# Changing a nanobody against Dietzia thioredoxin

Our target is thioredoxin from Dietzia: MGLFSRRSGASDSRGAQSALPAVTTDDFDQSVIEASHSCPVLVDFWAPWCRPCKAMDPVLAELAARYGDQLRILAVDIQTEPELASRLQILSIPLLTLYRDGTQVASLHGAQPKRAIADLIDSSIANS

Our starting nanobody, numbered sequentially along the chain, is: EVQLVESGGGLVQAGGSLRLSCVASGIDLGNNVIAWYRQPPGNERDWVATIYGEETYYADSVKGRFTVSRDNAKNTLYLQMNSLEPEDTATYYCWDFGNNIWGQGTLVTVSS

Here is the predicted structure of the unmutated complex.
Amino acid sequence: MGLFSRRSGASDSRGAQSALPAVTTDDFDQSVIEASHSCPVLVDFWAPWCRPCKAMDPVLAELAARYGDQLRILAVDIQTEPELASRLQILSIPLLTLYRDGTQVASLHGAQPKRAIADLIDSSIANS
Amino acid sequence: EVQLVESGGGLVQAGGSLRLSCVASGIDLGNNVIAWYRQPPGNERDWVATIYGEETYYADSVKGRFTVSRDNAKNTLYLQMNSLEPEDTATYYCWDFGNNIWGQGTLVTVSS
């Protein structure tokens, strides 16, 4: 609890410039799985050592602002959440995974241009 | 069978040094992303260091004291731990991210 009252540690390595809300192993089910019943949740799996992940940060921040309450975009640092990464079988990053109605419905592997990510998001909102 | 096996743990006094090894079999470590983690007694597993190609990354708590390296000829990852403190007491694990394989761990105990 004290850690959240003082923002610390998460930005101590390369690529720690994500403006997206972070998700931990402990809150993944609530923040992603359960929340996806209300609106789509896009999860950005990344790590500080992942240069292509860092390159996507400004694109994801722009998309988060564009879609507002129609979509949640959250980030998981697989370096700090190895148990979650193992449980979900995350074997390569960058990885964007879209959740809806409690399940993974789509994913994009590798660095992706803004249009590809926006198309994925638009299809998930249109089907809701 | 694919395995990661850690060794080199033991009891050491504060200020001392240890060198841990993580030997891979059944896979080549190559240029994979390999990391050291540690689990202090009664606590969650914490990140320690990562090696990816020629790049190395360290947690703030170990910077300047720990060095990770890889010997591809021996298919082995090393963690050199210097200036050990009681807070470094933990079971140390290596993790191959791309294959999602953990070792069994090696216990390091640092006495004050």

None of this rests on experimental data: the structures and binding outcomes are all predictions.

## Glycine in place of Phe97

We begin in the binder's CDR3 loop, where Phe97 lies against the target's Trp49, Ile78 and the stretch from Ile90 to Ile93. Let's talk about glycine in its place. It is predicted to hurt binding badly.

The mutant has no reliable docking position. Glycine has no side chain, so we have probably removed an anchor from a largely hydrophobic patch. We keep the starting design.

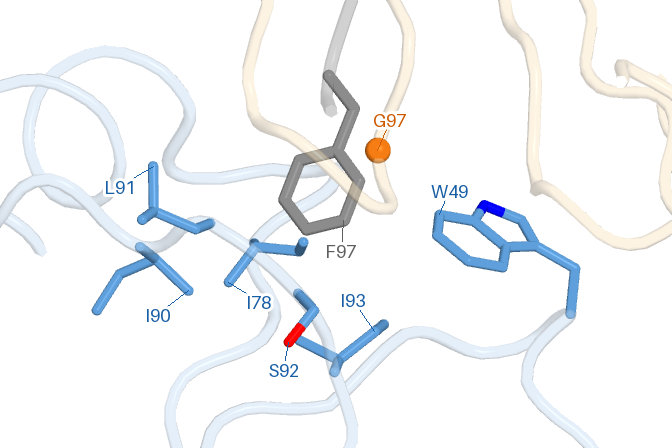
Glycine in place of Phe97 near the target's Trp49, Ile78 and Leu91, with the old side chain gray, the new residue orange and the target's residues blue. In every panel, a dashed line is a polar contact in that particular model; the text follows the consensus of the predictions, so the two can differ.

## Glycine in place of Asn100

Also in CDR3, Asn100 rests on Ser86, in a target helix, and hydrogen bonds to its side chain and backbone. Here's the takeaway for glycine at this position: predicted binding deteriorates sharply.

Again, no convincing complex emerges. Losing the side chain and loosening the loop could both contribute. Asparagine stays.

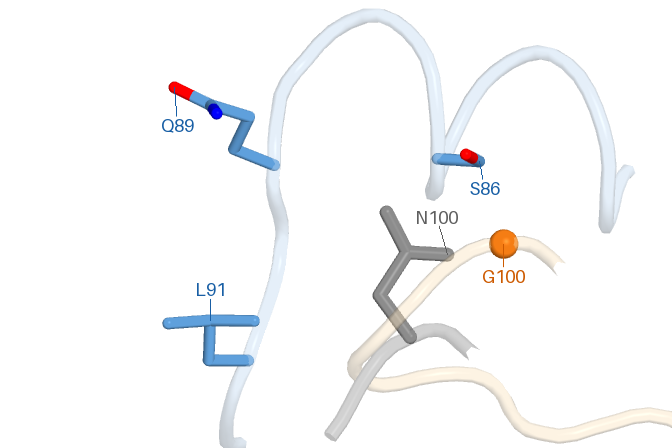
Glycine in place of Asn100, with the target's Ser86, Gln89 and Leu91.

## Serine in place of Asn100

Now take that same asparagine, bonded to the target's Ser86, and make it serine. Should this change be adopted, the target is expected to be held more weakly.

Serine still hydrogen bonds to Ser86, but the backbone bond and the packing are gone. It is probably too small to cover this surface, so we leave it behind.

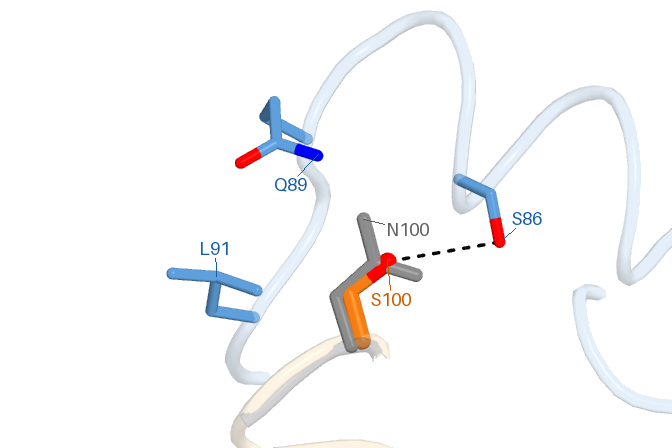
Serine in place of Asn100, with the target's Ser86, Gln89 and Leu91.

## Isoleucine in place of Leu29, proline in place of Val33

Over in CDR1, Leu29 has no lasting contact with the target, while Val33 touches the target's Trp49. With isoleucine at 29 and proline at 33, the modelled association seems to improve.

Ile29 makes no lasting contact either, and Pro33 still meets Trp49, so the contacts don't explain the gain. Proline may steady the loop, but we can't divide the credit. Both changes go into the best design so far.

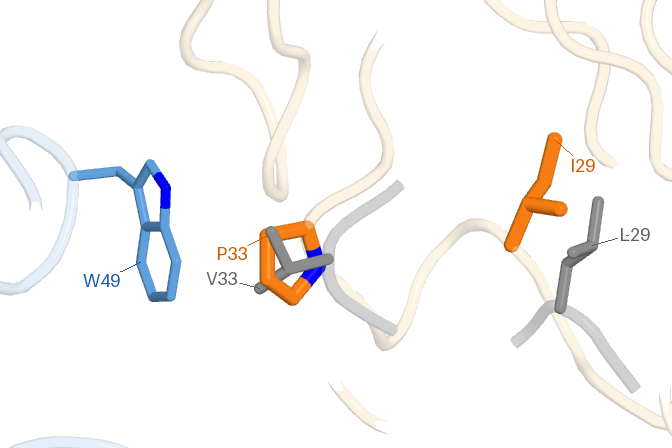
Proline in place of Val33 and isoleucine in place of Leu29, with the target's Trp49.

## Isoleucine in place of Gly98

Back in CDR3, Gly98 only grazes the target's Leu91. Following a change to isoleucine, this binder is predicted to bind far less tightly.

We get no dependable pose to inspect. Isoleucine branches right next to the backbone, which may not suit this loop's shape. Glycine stays.

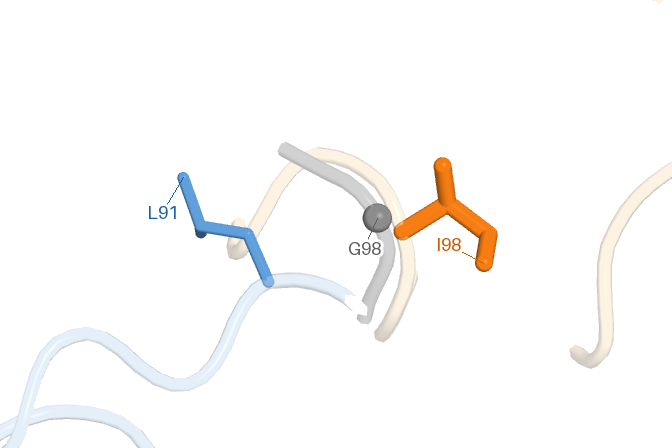
Isoleucine in place of Gly98, with the target's Leu91.

## Glutamate in place of Gly53

Gly53, in CDR2, has no steady partner on the target. Let's talk about glutamate in its place. It helps predicted binding.

The glutamate finds no steady partner either, so any explanation, such as a firmer loop or a more favorable charge, is a guess. Glu53 joins Ile29 and Pro33 in the best design so far.

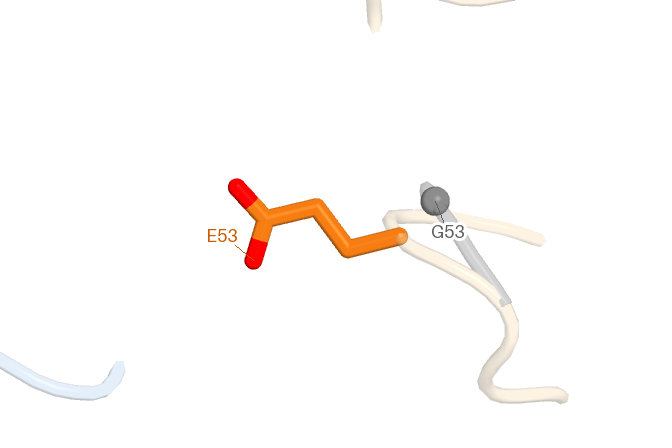
Glutamate in place of Gly53, with the old binder laid onto the new pose and no target residue near enough to draw.

## Methionine in place of Asn100

In the best design so far, Asn100 still hydrogen bonds to the target's Ser86 and packs against it. Here's the takeaway for methionine: computed binding holds about steady.

Methionine gives up the hydrogen bond but lies along the target's Ser86, Gln89 and Leu91. Meanwhile, the binder's Phe97 loses the target's Ile90, Leu91 and Ser92 and picks up Gln79. Gains and losses appear to cancel, and we keep asparagine.

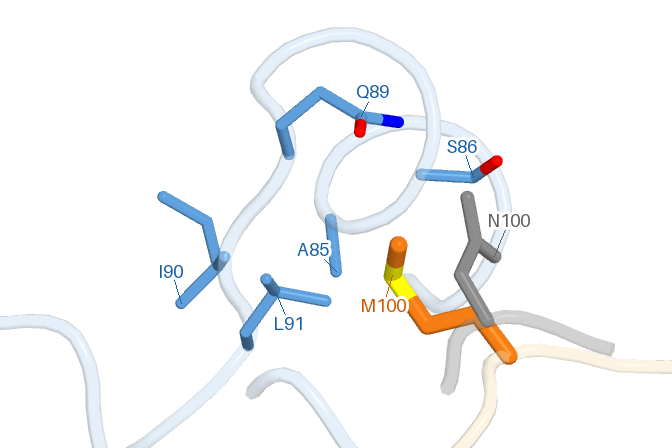
Methionine in place of Asn100, with the target's Ser86, Gln89 and Leu91.

## Aspartate in place of Glu55, threonine in place of Asn100

Glu55, in CDR2, forms a salt bridge with the target's Arg51, and Asn100 bonds to its Ser86. Should aspartate and threonine be adopted in their respective places, the target is expected to be held about equally tightly.

The pose shifts, and the shorter Asp55 loses the salt bridge. Thr100 packs against Ser86 and Leu91, while the binder's Phe97 moves as it did with methionine. The bridge looks dispensable, though one change could mask the other. We keep neither.

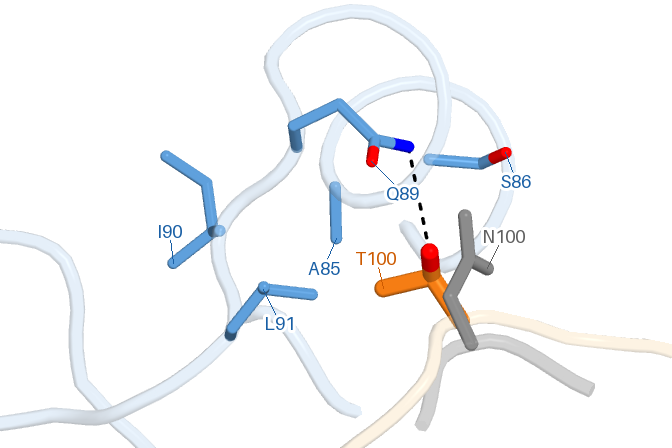
Threonine in place of Asn100, with the target's Ser86 and Leu91.

## Proline in place of Thr56, phenylalanine in place of Tyr58

Neither of these CDR2 residues touches the target consistently. With proline at 56 and phenylalanine at 58, the modelled association seems to deteriorate.

The new residues make no consistent contact either. Between them sits the binder's Tyr57, which meets the target's Trp49 in the starting design, so they may disturb its placement. That is only an inference, and we set both aside.

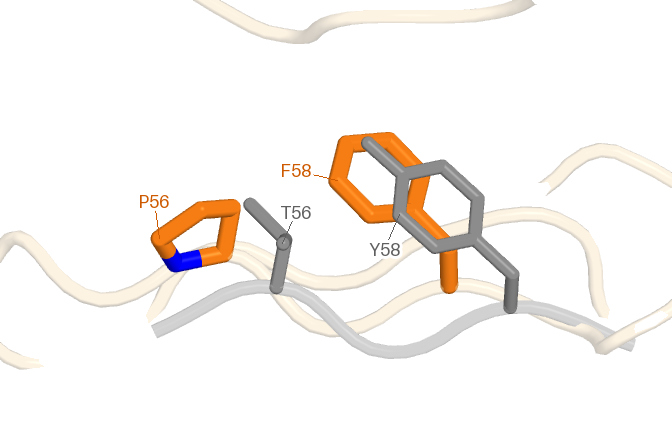
Proline in place of Thr56 and phenylalanine in place of Tyr58, with no target residue near enough to draw.

## Leucine in place of Ile34, glycine in place of Glu54

Ile34 in CDR1 and Glu54 in CDR2 also lack stable target contacts. Following changes to leucine and glycine, respectively, this binder is predicted to bind about as tightly as the best design so far.

Neither replacement engages the target, which fits the neutral result. We carry neither forward.

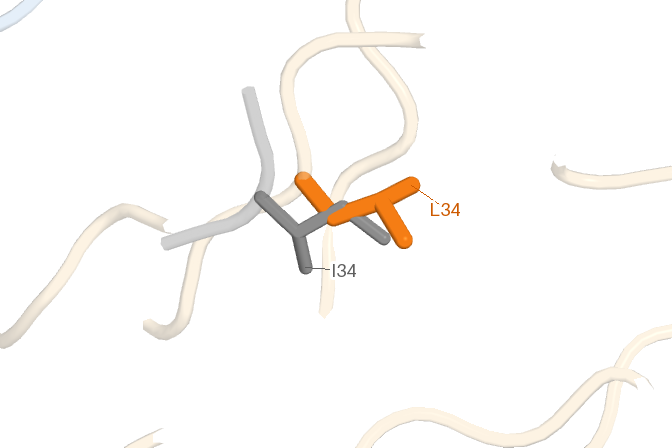
Leucine in place of Ile34, with no target residue near enough to draw.

## Valine in place of Pro33, aspartate in place of Asn100

The binder's Pro33 touches the target's Trp49, and Asn100 bonds to its Ser86. Let's talk about valine back at 33, together with aspartate at 100. The pair leaves predicted binding essentially unchanged.

Valine still meets Trp49, and aspartate, shaped much like asparagine, keeps the bond and packing with Ser86. A salt bridge from the binder's Arg45 to the target's Glu83 disappears. These look like conservative swaps, and we keep Pro33 and Asn100.

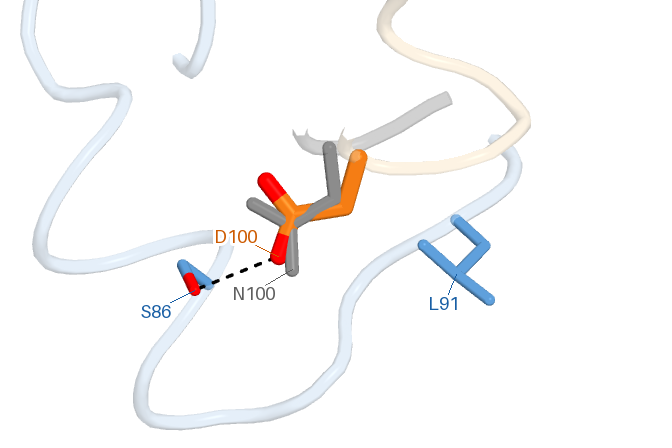
Aspartate in place of Asn100, with the target's Ser86 and Leu91.

## Methionine in place of Phe97

We return to Phe97, spread across the target's Trp49, Ile78 and Ile90 through Ile93. Here's the takeaway for methionine: predicted binding deteriorates.

Methionine retains Trp49, Ile78 and Ser92 but loses Ile90, Leu91 and Ile93. A flexible hydrophobic chain apparently does only part of the job of a broad, rigid ring. Phenylalanine stays.

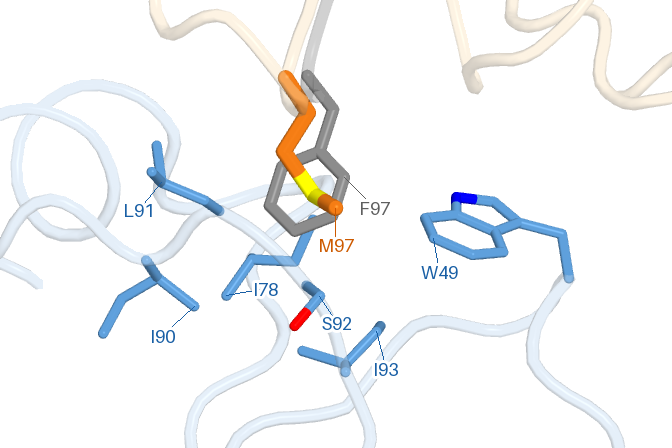
Methionine in place of Phe97, with the target's Trp49, Ile78 and Ile90 through Ile93.

## Aspartate in place of both Phe97 and Asn100

Here we change both the ring on the target's hydrophobic patch and the amide on its Ser86. Should the two aspartates be adopted, the target is expected to be held much more weakly.

No trustworthy pose remains. Asp100 was tolerated alongside Val33, so suspicion falls on Asp97, which would bury a charge among nonpolar groups. The neighboring charges might also repel each other. We take neither.

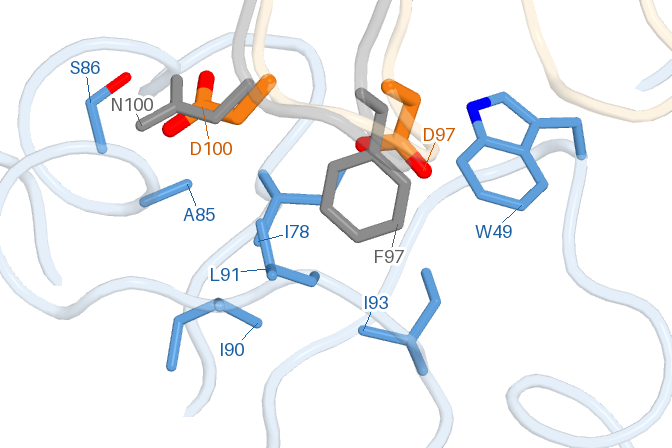
Aspartate in place of Phe97 and Asn100, laid onto the earlier design's pose, with the target's Trp49, Ile78, Ser86 and Leu91.

## Proline in place of Phe97

Again we start from Phe97, against the target's Trp49, Ile78 and their neighbors. With proline here, the modelled association seems to deteriorate greatly.

The binder shifts, Pro97 has no lasting target contact, and the binder's Glu55 loses its bridge to the target's Arg51. Proline's small ring probably cannot reach the patch, and may bend the loop too. We keep phenylalanine.

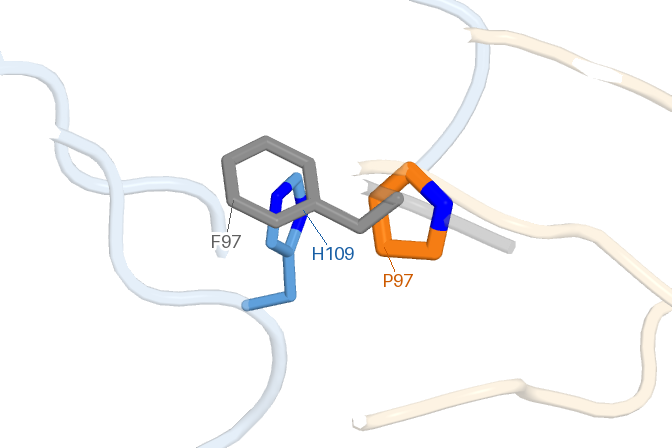
Proline in place of Phe97, with the old binder laid onto the new pose and the target's His109 drawn.

## Leucine in place of Asn100

Asn100 still sits on the target's Ser86, hydrogen bond intact. Following a change to leucine, this binder is predicted to bind more tightly.

The pose shifts, and leucine leaves Ser86 for the target's Gln89, Ile90 and Leu91 loop. The binder's Phe97 gives up Ile90 and Leu91 and gains Gln79, while the bridge from its Arg45 to the target's Glu83 is lost.

Why leucine, when methionine only broke even? Perhaps its compact, branched shape fits this loop better, taking over the surface that Phe97 vacates. This mutant becomes the best design so far.

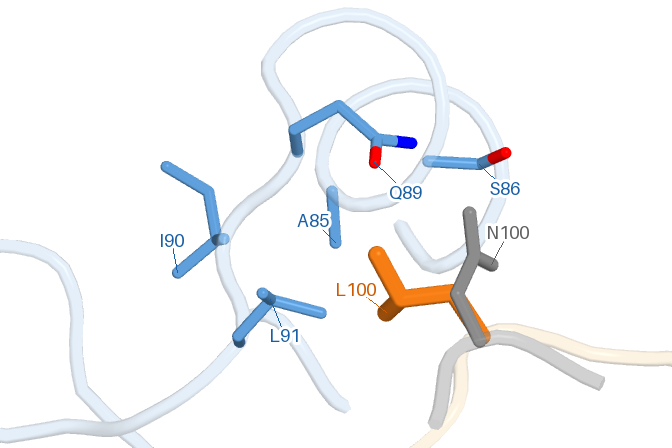
Leucine in place of Asn100, with the target's Ser86, Gln89, Ile90 and Leu91.

## Leucine in place of Pro33, phenylalanine in place of Trp95

The binder's Pro33 meets the target's Trp49, and Trp95, in CDR3, rests on Pro82 in a target helix. Let's talk about leucine at 33 with phenylalanine at 95. The pair is predicted to hurt binding severely.

The mutant has no credible pose. Leucine could crowd Trp49, or the smaller ring could leave a gap over Pro82; we can't tell which. Both are dropped.

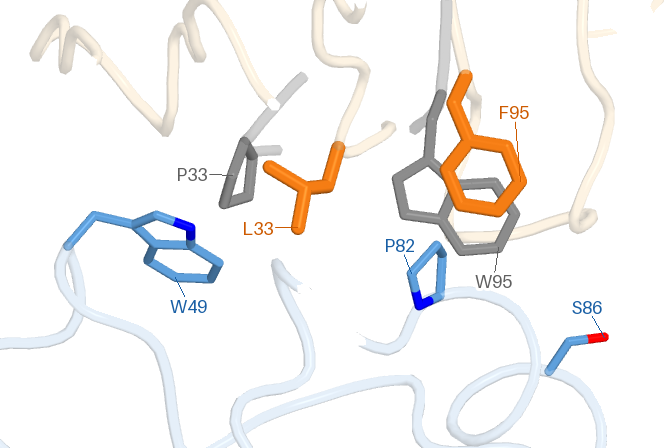
Leucine in place of Pro33 and phenylalanine in place of Trp95, with the target's Trp49, Pro82 and Ser86.

## Tryptophan in place of Gly98

Gly98 still just brushes the target's Leu91. Here's the takeaway for tryptophan: computed binding holds roughly steady.

The ring spreads over the target's Trp49, Ile78, Leu91, Ser92 and Ile93, while the binder's Leu100 trades Ile90 for Ser86. So bulk alone is unlikely to explain the isoleucine result, although that came in an earlier design. The extra packing brings no clear gain, perhaps because the loop pays to accommodate it. Glycine stays.

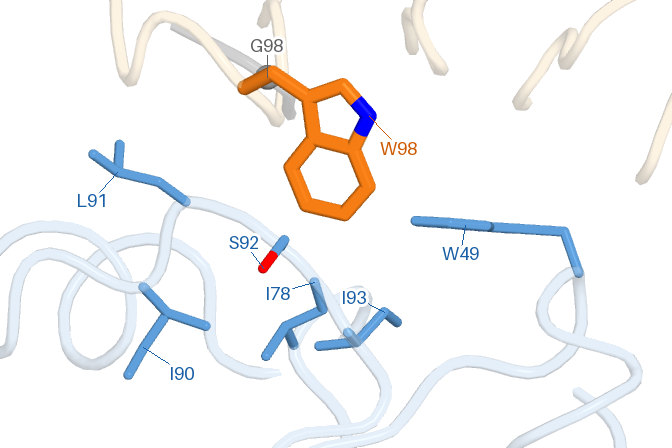
Tryptophan in place of Gly98, with the target's Trp49, Ile78 and Leu91 through Ile93.

## The best design overall

Our best design carries Ile29, Pro33, Glu53 and Leu100. It is predicted to bind far better than the starting nanobody, with a confidently modelled interface.

Its sequence is: EVQLVESGGGLVQAGGSLRLSCVASGIDIGNNPIAWYRQPPGNERDWVATIYEEETYYADSVKGRFTVSRDNAKNTLYLQMNSLEPEDTATYYCWDFGNLIWGQGTLVTVSS

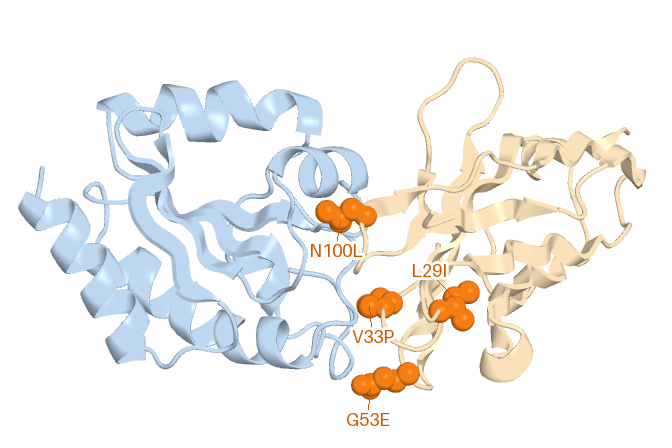
The final complex, with the target pale blue, the binder pale orange and side chains that differ from the start as orange spheres.

## What this target wants from a binder

The predictions favor nonpolar cover around the target's Trp49, supplied by the binder's Pro33, Thr50, Tyr52, Tyr57 and Phe97. At binder position 97, which also meets the target's Ile78 and Gln79, they favor the aromatic ring over every alternative tried.

At binder position 100, they favor leucine against the target's Gln89 to Leu91 loop, even at the cost of hydrogen bonding to Ser86. The binder's Tyr37, Trp95 and Trp102 cover the target's Pro82, while Tyr37, Trp47 and Thr50 hydrogen bond to its Gln79, though none of these was changed alone. Glutamate at binder position 53 is favored too, without an evident contact.

On the binder, the predictions argue against glycine or serine at 100, isoleucine at 98, and small, charged or flexible residues at 97. They also disfavor Pro56 paired with Phe58, and Leu33 paired with Phe95. Overall, they favor well-fitted hydrophobic packing over preserving every salt bridge or simply adding contacts.